# Fitting a nanobody to an acidic surface with exposed aromatic rings

How does a binder cover greasy side chains when charged ones lie all around them? Nonpolar groups favour burial, while a charge stripped of water needs a partner. This is the problem posed by immunity protein 10 of a polymorphic toxin system from Undibacterium, where a phenylalanine and a tryptophan sit among glutamates and aspartates. All structures and binding effects described here are computed, and none has been measured.

The target sequence is: MIIQFSASEAAMDTEYETVTTGVTNGEEYLLFQRHEIHGDEDDTGVYIEYQDQCQAGENIVASVSLSRNLLTVILAAPLYQRKEISSFEICLNISDAQFTALRQGLEFTFWDRMDQLLIVE

The starting nanobody is: EVQLVESGGGLVQPGGSLRLSCAASGSIYRIYITAWYRQAPGKGRELVAGILGDRYIKYADSVKGRFTISRDNAKNTLYLQMNSLRPEDTAVYYCAFLVKLRDSTNPTFYWGQGTLVTVSS

Computed backbone of the complex, before any changes:
């Protein structure tokens, strides 16, 4: 099953130890999280969440493709719930500043697995 | 802006050693990631080794025990000590700094131009 929606907002938020990157239209959202690891903490990798923390997963993303107007996400393994979801196709109706934030957040999120991230533009 | 100057590449025999250096210039406010990536002909760019924040180090499985990443924070210089080199280590090596500048909102990747390492008899 392919999840499709149009996003009107995108953001990257940095907390002290977590970078959250996401897109939303106010009703639907998709987000990623990546920890800023300090010391001997374990790296849990890439977290993805669709609409609810029960519809999420760690290290289940096969690829992400980002162009100025489209975000495509392909899963390698199912979410904790909603196992029928295999990919996301999200039209981006966002500002240039929001697109830059989205790109920068994804680059941090996939810093150790850049082969899973394709930036077109 | 940040400029990265890479050095230390070259031709070496199997079993040999090289030390790569990457000096960063510019007004860096905060370092998020400093890393070495490599790209062999016909392949994608892959992580070799990276430092997340101050001291969390990650190595690609193929280089563990042979390569050592380190950083001199006073000089903003990243190093890669490569020992026991193999022909499959032949690639263009890129340093990357994911950093926040004083007047920027989000962390941004800056890339070196690459330095060629050839391991051949």
């Amino acid at each position: 099953m392919i999840i499709q929606f149009s996003a009107s907002e995108a953001a990257m938020d940095t907390e002290y130890e977590t970078v959250t990157t996401g897109v939303t239209n106010g009703e639907e959202y998709l987000l990623f999280q990546r920890h800023e690891i300090h010391g001997d903490e374990d790296d849990t990798g890439v977290y993805i969440e669709y609409q609810d923390q029960c519809q999420a997963g760690e290290n289940i993303v096969a690829s992400v493709s980002l162009s100025r107007n489209l975000l495509t996400v392909i899963l390698a393994a199912p979410l904790y719930q909603r196992k029928e979801i295999s990919s996301f196709e999200i039209c981006l109706n966002i500002s240039d500043a929001q697109f830059t934030a989205l790109r920068q957040g994804l680059e941090f999120t996939f810093w150790d697995r850049m082969d899973q991230l394709l930036i077109v533009e | 802006e940040v400029q990265l100057v890479e050095s230390g590449g070259g031709l070496v025999q199997p079993g040999g050693s090289l030390r790569l250096s990457c000096a960063a210039s510019g007004s860096i406010y905060r370092i998020y990631i400093t890393a070495w990536y490599r790209q062999a002909p016909g392949k994608g760019r892959e992580l070799v080794a990276g430092i997340l924040g101050d001291r969390y180090i990650k190595y690609a499985d193929s280089v563990k025990g042979r390569f050592t990443i380190s950083r001199d924070n006073a000089k903003n210089t990243l190093y890669l000590q490569m020992n026991s080199l193999r022909p499959e280590d032949t690639a263009v090596y890129y340093c990357a700094f994911l950093v926040k500048l004083r007047d920027s909102t989000n962390p941004t990747f800056y890339w070196g131009q690459g330095t060629l390492v050839t391991v051949s008899s």

Numbering runs sequentially along each chain, with no antibody scheme. At the start, binder Y32, I33, L52 and L98 gather around target F108, with I33, L47 and L52 against target W111. The binder's CDR2 loop faces the target loop around I37, and its CDR3 reaches target M12, Q104 and E107. Each step alters the parent, meaning the best design so far, and is judged against it.

## CDR2 and CDR3

Does the variant with L52E, P107I and F109R enhance binding? Yes, it is predicted to bind far better, and it becomes the parent. In CDR2, binder L52 touches target I37, F108 and W111, whereas glutamate keeps only W111. In CDR3, isoleucine at 107 extends proline's contact with target M12 to T14 and F108. Arginine at 109 gives up phenylalanine's contact with target M114 but pairs its charge with target E107. Binder K100 also gains a hydrogen bond to target T14. This step alone cannot divide the credit.

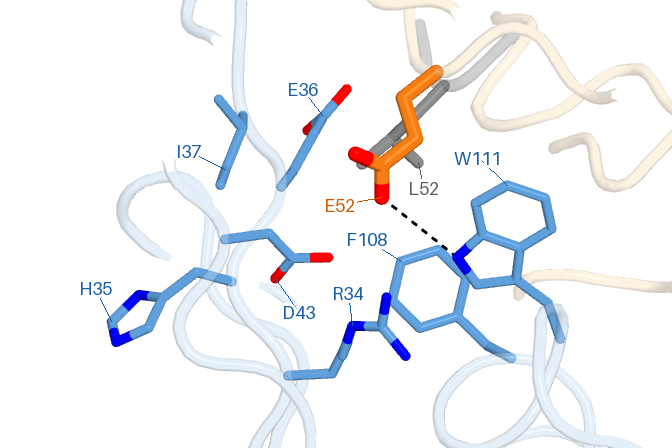
L52E is shown near target I37, F108 and W111, with the old side chain gray, the new one orange and target residues blue. Throughout, dashed lines are the polar contacts of just the one model drawn; only those that persist from model to model count as bonds in the text.

With N106D, is it true that the binder no longer binds as well as the parent? True, it is predicted to bind less well, and the change is dropped. Binder N106, in CDR3, rests on target M12 and hydrogen bonds to Q104. Aspartate keeps the first contact and loses the second, perhaps because it lacks the amide's donor group. Binder E52 gains a hydrogen bond to the backbone of target I37, without rescuing the variant.

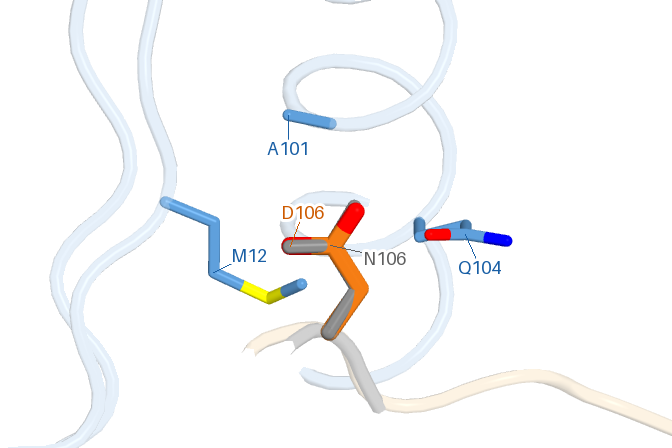
N106D is shown with target M12, A101 and Q104.

Do Y32G, L98P and R109P together favour or disfavour binding? They strongly disfavour it in the prediction, and the parent stays. Binder Y32 in CDR1 and L98 in CDR3 both lie against target F108, and R109 pairs with target E107. The variant has no reliable bound arrangement, so its contacts cannot be read. Glycine removes a ring and the prolines constrain the backbone, any of which could be responsible.

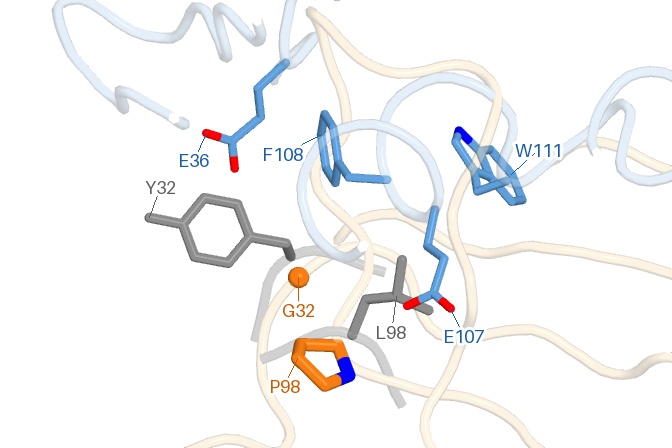
Y32G and L98P are laid onto the parent's pose beside target E36, E107, F108 and W111.

Were the binder to carry R102E, how would it fare? Likely better than the parent, so this change is carried forward. Neither side chain at this CDR3 position makes a lasting contact with the target. The bond from binder E52 to the backbone of target I37 appears again, but it also accompanied the weaker N106D variant. The contacts leave this gain unexplained.

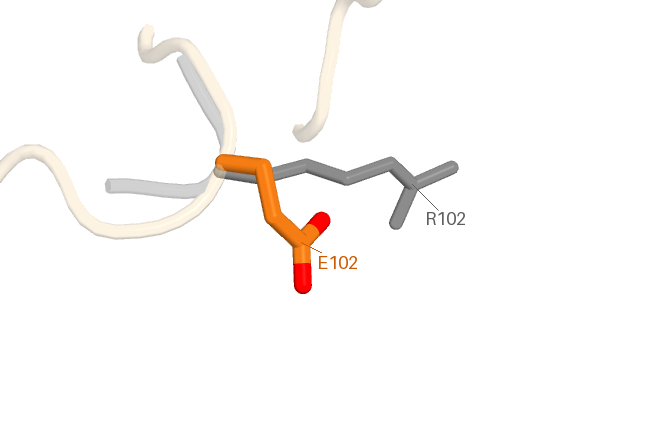
R102E is shown with no target residue close enough to draw.

## Around target F108 and W111

Does A35S enhance binding? No, predicted binding falls sharply, and alanine stays. Binder A35, in CDR1, only grazes target W111, and with serine the complex cannot be modelled with confidence. A hydroxyl may be hard to satisfy in this spot, or it may disturb the nanobody itself. Even a residue with little contact can be sensitive to one added atom.

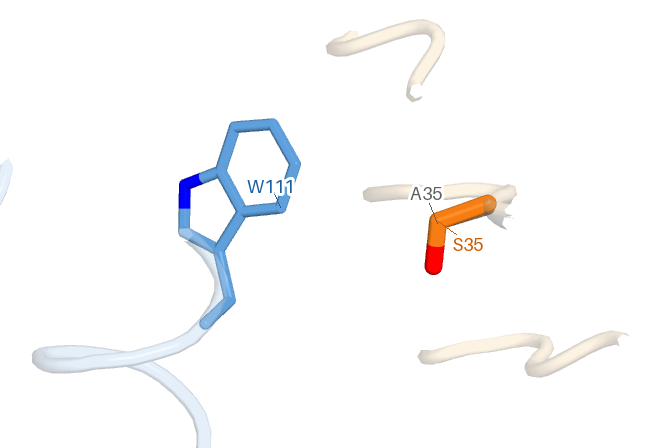
A35S is shown beside target W111.

Is it true that Y32N leaves the binder less able to bind? True, the modelled binding is weaker, and the change is set aside. The binder's tyrosine lies against target E36 and F108. Asparagine forms a hydrogen bond to E36 but gives up the packing on both. An exposed hydrogen bond competes with water, and it probably does not repay the loss of the ring.

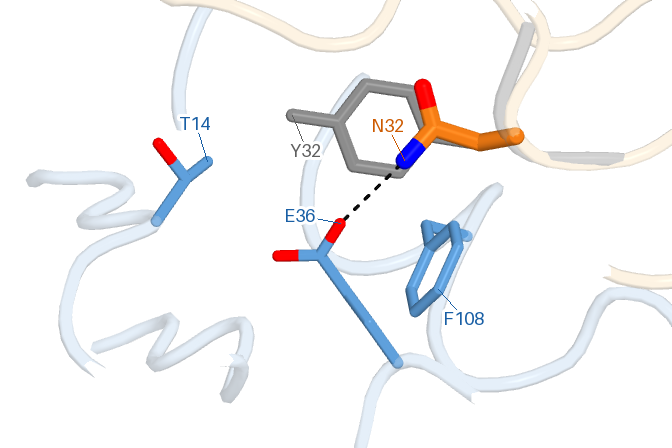
Y32N is shown with target T14, E36 and F108.

Does I107L favour or disfavour binding? It is predicted to disfavour it heavily, so isoleucine remains. Binder I107 sits against target T14 and F108. Leucine keeps F108 and makes a backbone hydrogen bond to target Q104, but it leaves T14, and neighbouring binder N106 loses its hold on target M12 and Q104. The two side chains are isomers, which suggests that the position of the branch matters to how CDR3 lies.

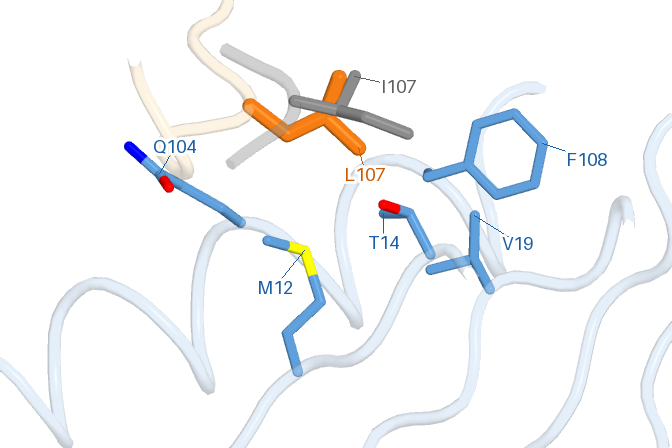
I107L is shown among target M12, T14, V19, Q104 and F108.

How would a binder carrying L98K fare? Likely far worse than the parent, which is kept. Binder L98 rests on target F108, and the lysine variant yields no trustworthy pose. Although target E107 is nearby, a plausible reading is that lysine brings a charge into a place suited to nonpolar packing.

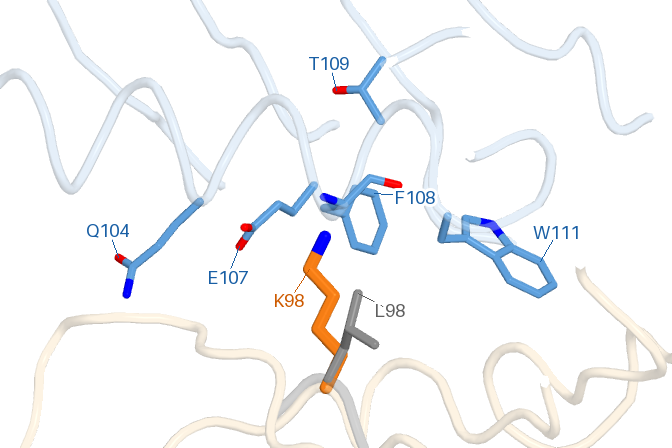
L98K is laid onto the parent's pose near target E107, F108 and W111.

Does combining Y32S, I33L and L98D enhance binding? No, it reduces predicted binding, and none is kept. All three original binder residues press on target F108. Now S32 only brushes target H38, L33 lies against H38 and W111, and D98 scarcely reaches F108. The binder shifts, gaining hydrogen bonds to target H38 and D115 while binder R30 loses its salt bridge to target E36. The new polar contacts seem a poor exchange for covering the ring.

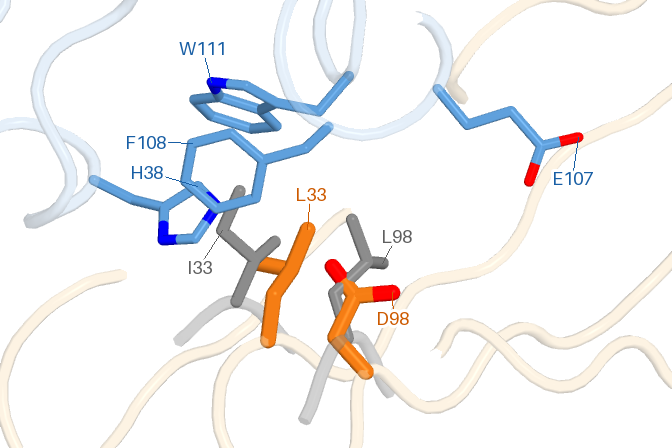
I33L and L98D are shown with target H38, E107, F108 and W111.

With Y32R, Y56H and L98F, is it true that the binder no longer binds as well? False, it is predicted to bind about as well, and the parent is unchanged. Binder R32 trades tyrosine's packing for a salt bridge with target E36. H56, in CDR2, keeps target I37 but loses D43. F98 touches target W111 as well as F108. Gains and losses may be cancelling, so a tie does not show that each change is neutral.

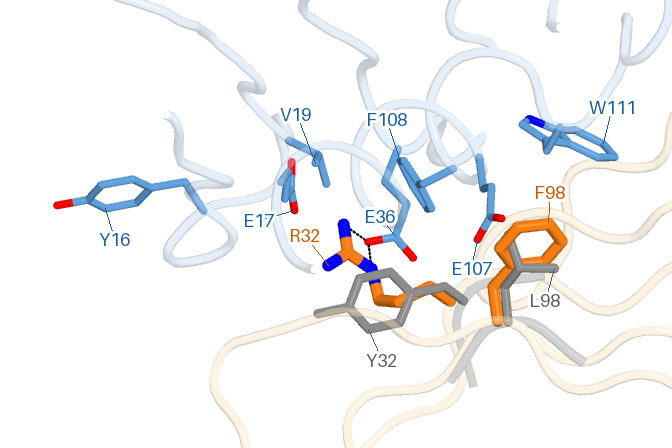
Y32R and L98F are shown near target E36, E107, F108 and W111.

## The rim of the interface

Does Y56W favour or disfavour binding? It does neither in the prediction, and tyrosine stays. Tryptophan preserves the binder's contacts with target I37 and D43, reaches target W111 and hydrogen bonds to the backbone of target E41. Meanwhile binder K58 loses its salt bridge to target D43, though it also escapes the like charge of target R34. The larger ring appears to rearrange this area for no net benefit.

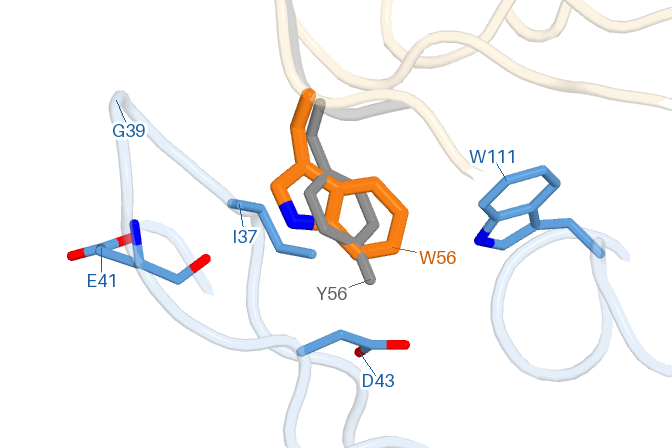
Y56W is shown with target I37, G39, E41, D43 and W111.

Were the binder to carry Y56S, T105I and N106S, how would it fare? Likely far worse, so all three are dropped. Binder S56 still meets target I37 but no longer D43. Position 105 in CDR3 hardly reaches target T14 with either side chain. S106 loses the hydrogen bond to target Q104 and only skims M12. Shortening two contacting side chains is a plausible cause, though no single change can be blamed.

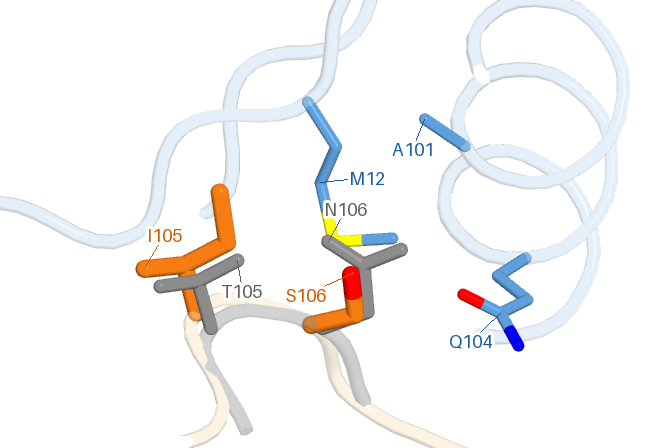
N106S and T105I are shown with target M12, A101 and Q104.

Does R55G enhance binding? No, predicted binding is about the same, and arginine is retained. In the parent, this CDR2 residue forms a salt bridge with target D40, whereas glycine makes no stable contact. The bridge seems dispensable, as charge pairs surrounded by water often are.

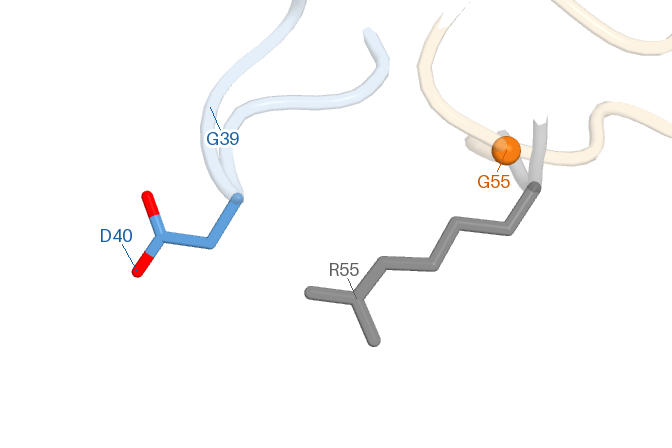
R55G is shown beside target G39 and D40.

## Where CDR3 meets target T14, Q104 and F108

With E52L, I107P and R109F, is it true that the binder no longer matches the parent? True, it is predicted to bind far less well, and the parent stands. These changes reverse the first step. Binder position 52 leaves target I37 for W111, position 107 loses target F108, and position 109 exchanges its salt bridge with target E107 for plain packing on E107 and M114. Binder K100 also lets go of target T14. The trio evidently still matters with E102 present.

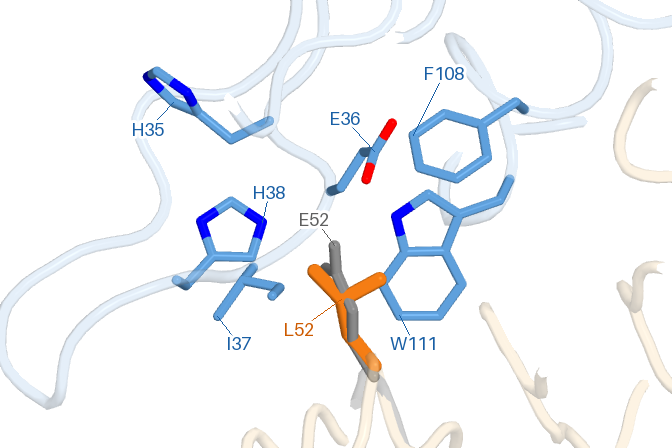
E52L is shown near target I37, H38, F108 and W111.

Does I107P alone favour or disfavour binding? It strongly disfavours computed binding, and isoleucine is kept. Proline touches target M12 and T14 but not F108, and binder K100 again loses T14. This isolates one member of the trio and suggests that I107 accounts for a substantial part of its benefit, without settling what binder E52 and R109 contribute.

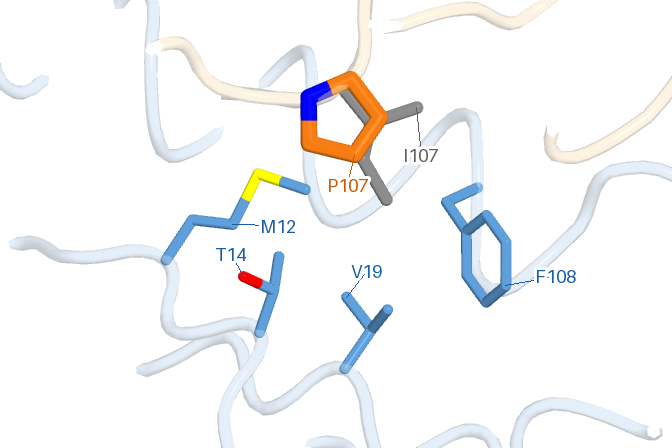
I107P is shown with target M12, T14, V19 and F108.

How would the binder fare with I107F? Likely far worse than the parent, so the change is not taken. Phenylalanine keeps target T14 and F108, adds M12 and V19, and makes a backbone hydrogen bond to Q104. However, binder T108 loses its own bond to target Q104, binder K100 stops packing on target T14, and binder W111 leaves target M114. As with leucine and proline, neighbouring contacts suffer, so fit probably counts for more than size here.

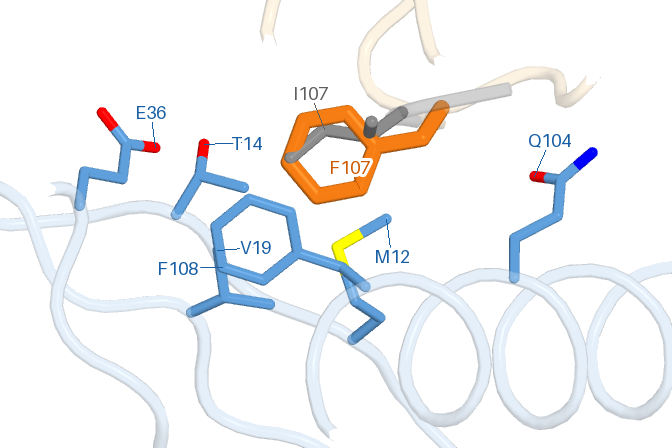
I107F is shown among target M12, T14, V19, Q104 and F108.

Does L98F by itself enhance binding? Yes, it is predicted to bind better, and it becomes the parent. Binder L98 touches only target F108, while phenylalanine spans F108 and W111, and binder I107 regains target M12. An aromatic ring plausibly fills this nonpolar space more fully. The earlier tie involving L98F may therefore have concealed a cost from Y32R, Y56H or both.

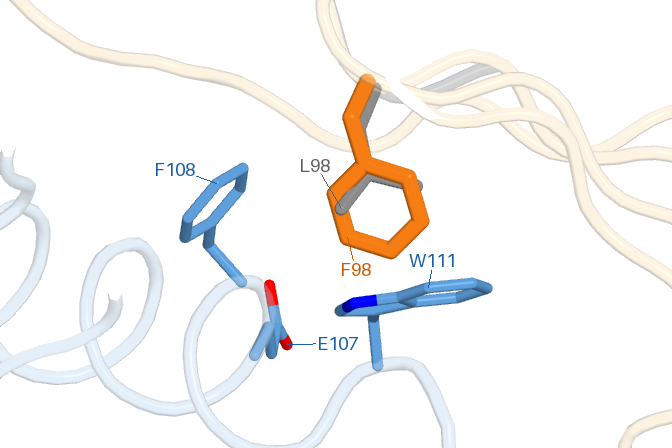
L98F is shown with target E107, F108 and W111.

In this parent, is it true that N106D weakens binding? False, the variant is predicted to bind about as well, and asparagine stays. Aspartate again keeps target M12 and loses the hydrogen bond to Q104. The same change was harmful before the binder acquired E102 and F98, so its cost may depend on the background, although the contacts do not show why.

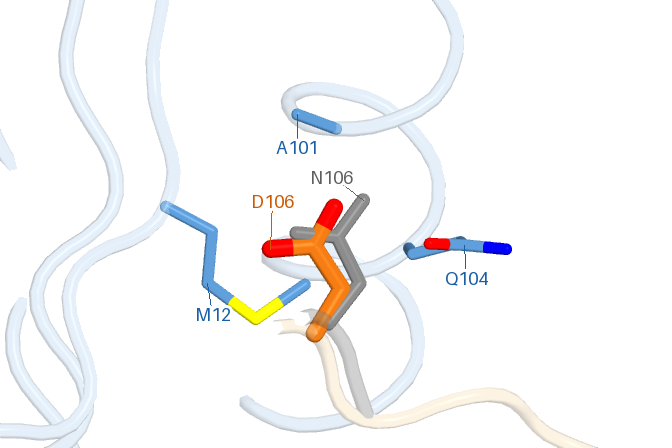
N106D is shown with target M12, A101 and Q104.

## What this target asks of a binder

The best design carries L52E, L98F, R102E, P107I and F109R. It has a confidently modelled interface and is predicted to bind far better than the starting nanobody.

Its sequence is: EVQLVESGGGLVQPGGSLRLSCAASGSIYRIYITAWYRQAPGKGRELVAGIEGDRYIKYADSVKGRFTISRDNAKNTLYLQMNSLRPEDTAVYYCAFFVKLEDSTNITRYWGQGTLVTVSS

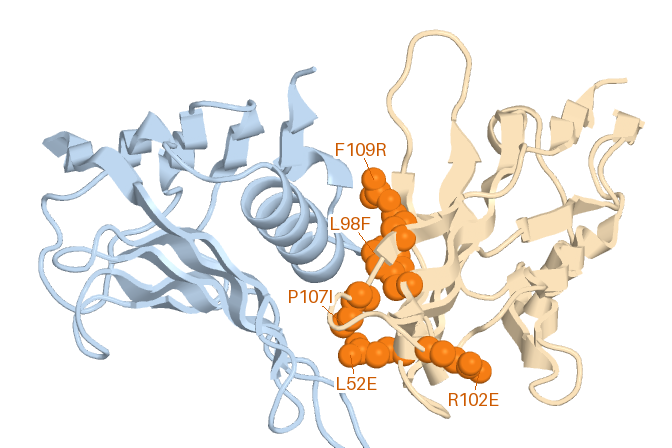
The whole final complex is shown with the target pale blue, the binder pale orange and side chains that differ from the start as orange spheres.

The predictions favour well-fitted nonpolar cover for target F108 and W111. On the binder, that means phenylalanine at 98, tyrosine at 32 and isoleucine at 107, with I33 alongside and alanine kept at 35. Framework Y37 and L47 also meet target W111 in the final model.

Around this core, the favoured design has polar partners: binder R30 for target E36, K58 for D43 and D112, K100 for T14, N106 and T108 for Q104, R109 for E107, and E52 for the backbone of I37. Most are not tested singly, so their individual worth is uncertain. Glutamate is preferred to arginine at binder 102 despite making no steady contact, while 55 tolerates glycine and 56 tolerates tryptophan.

The predictions argue against a charge at binder 98, a small polar residue at 32, serine at 35, and leucine, proline or phenylalanine at 107. A new contact is a poor bargain when it uncovers target F108 or displaces the contacts around it.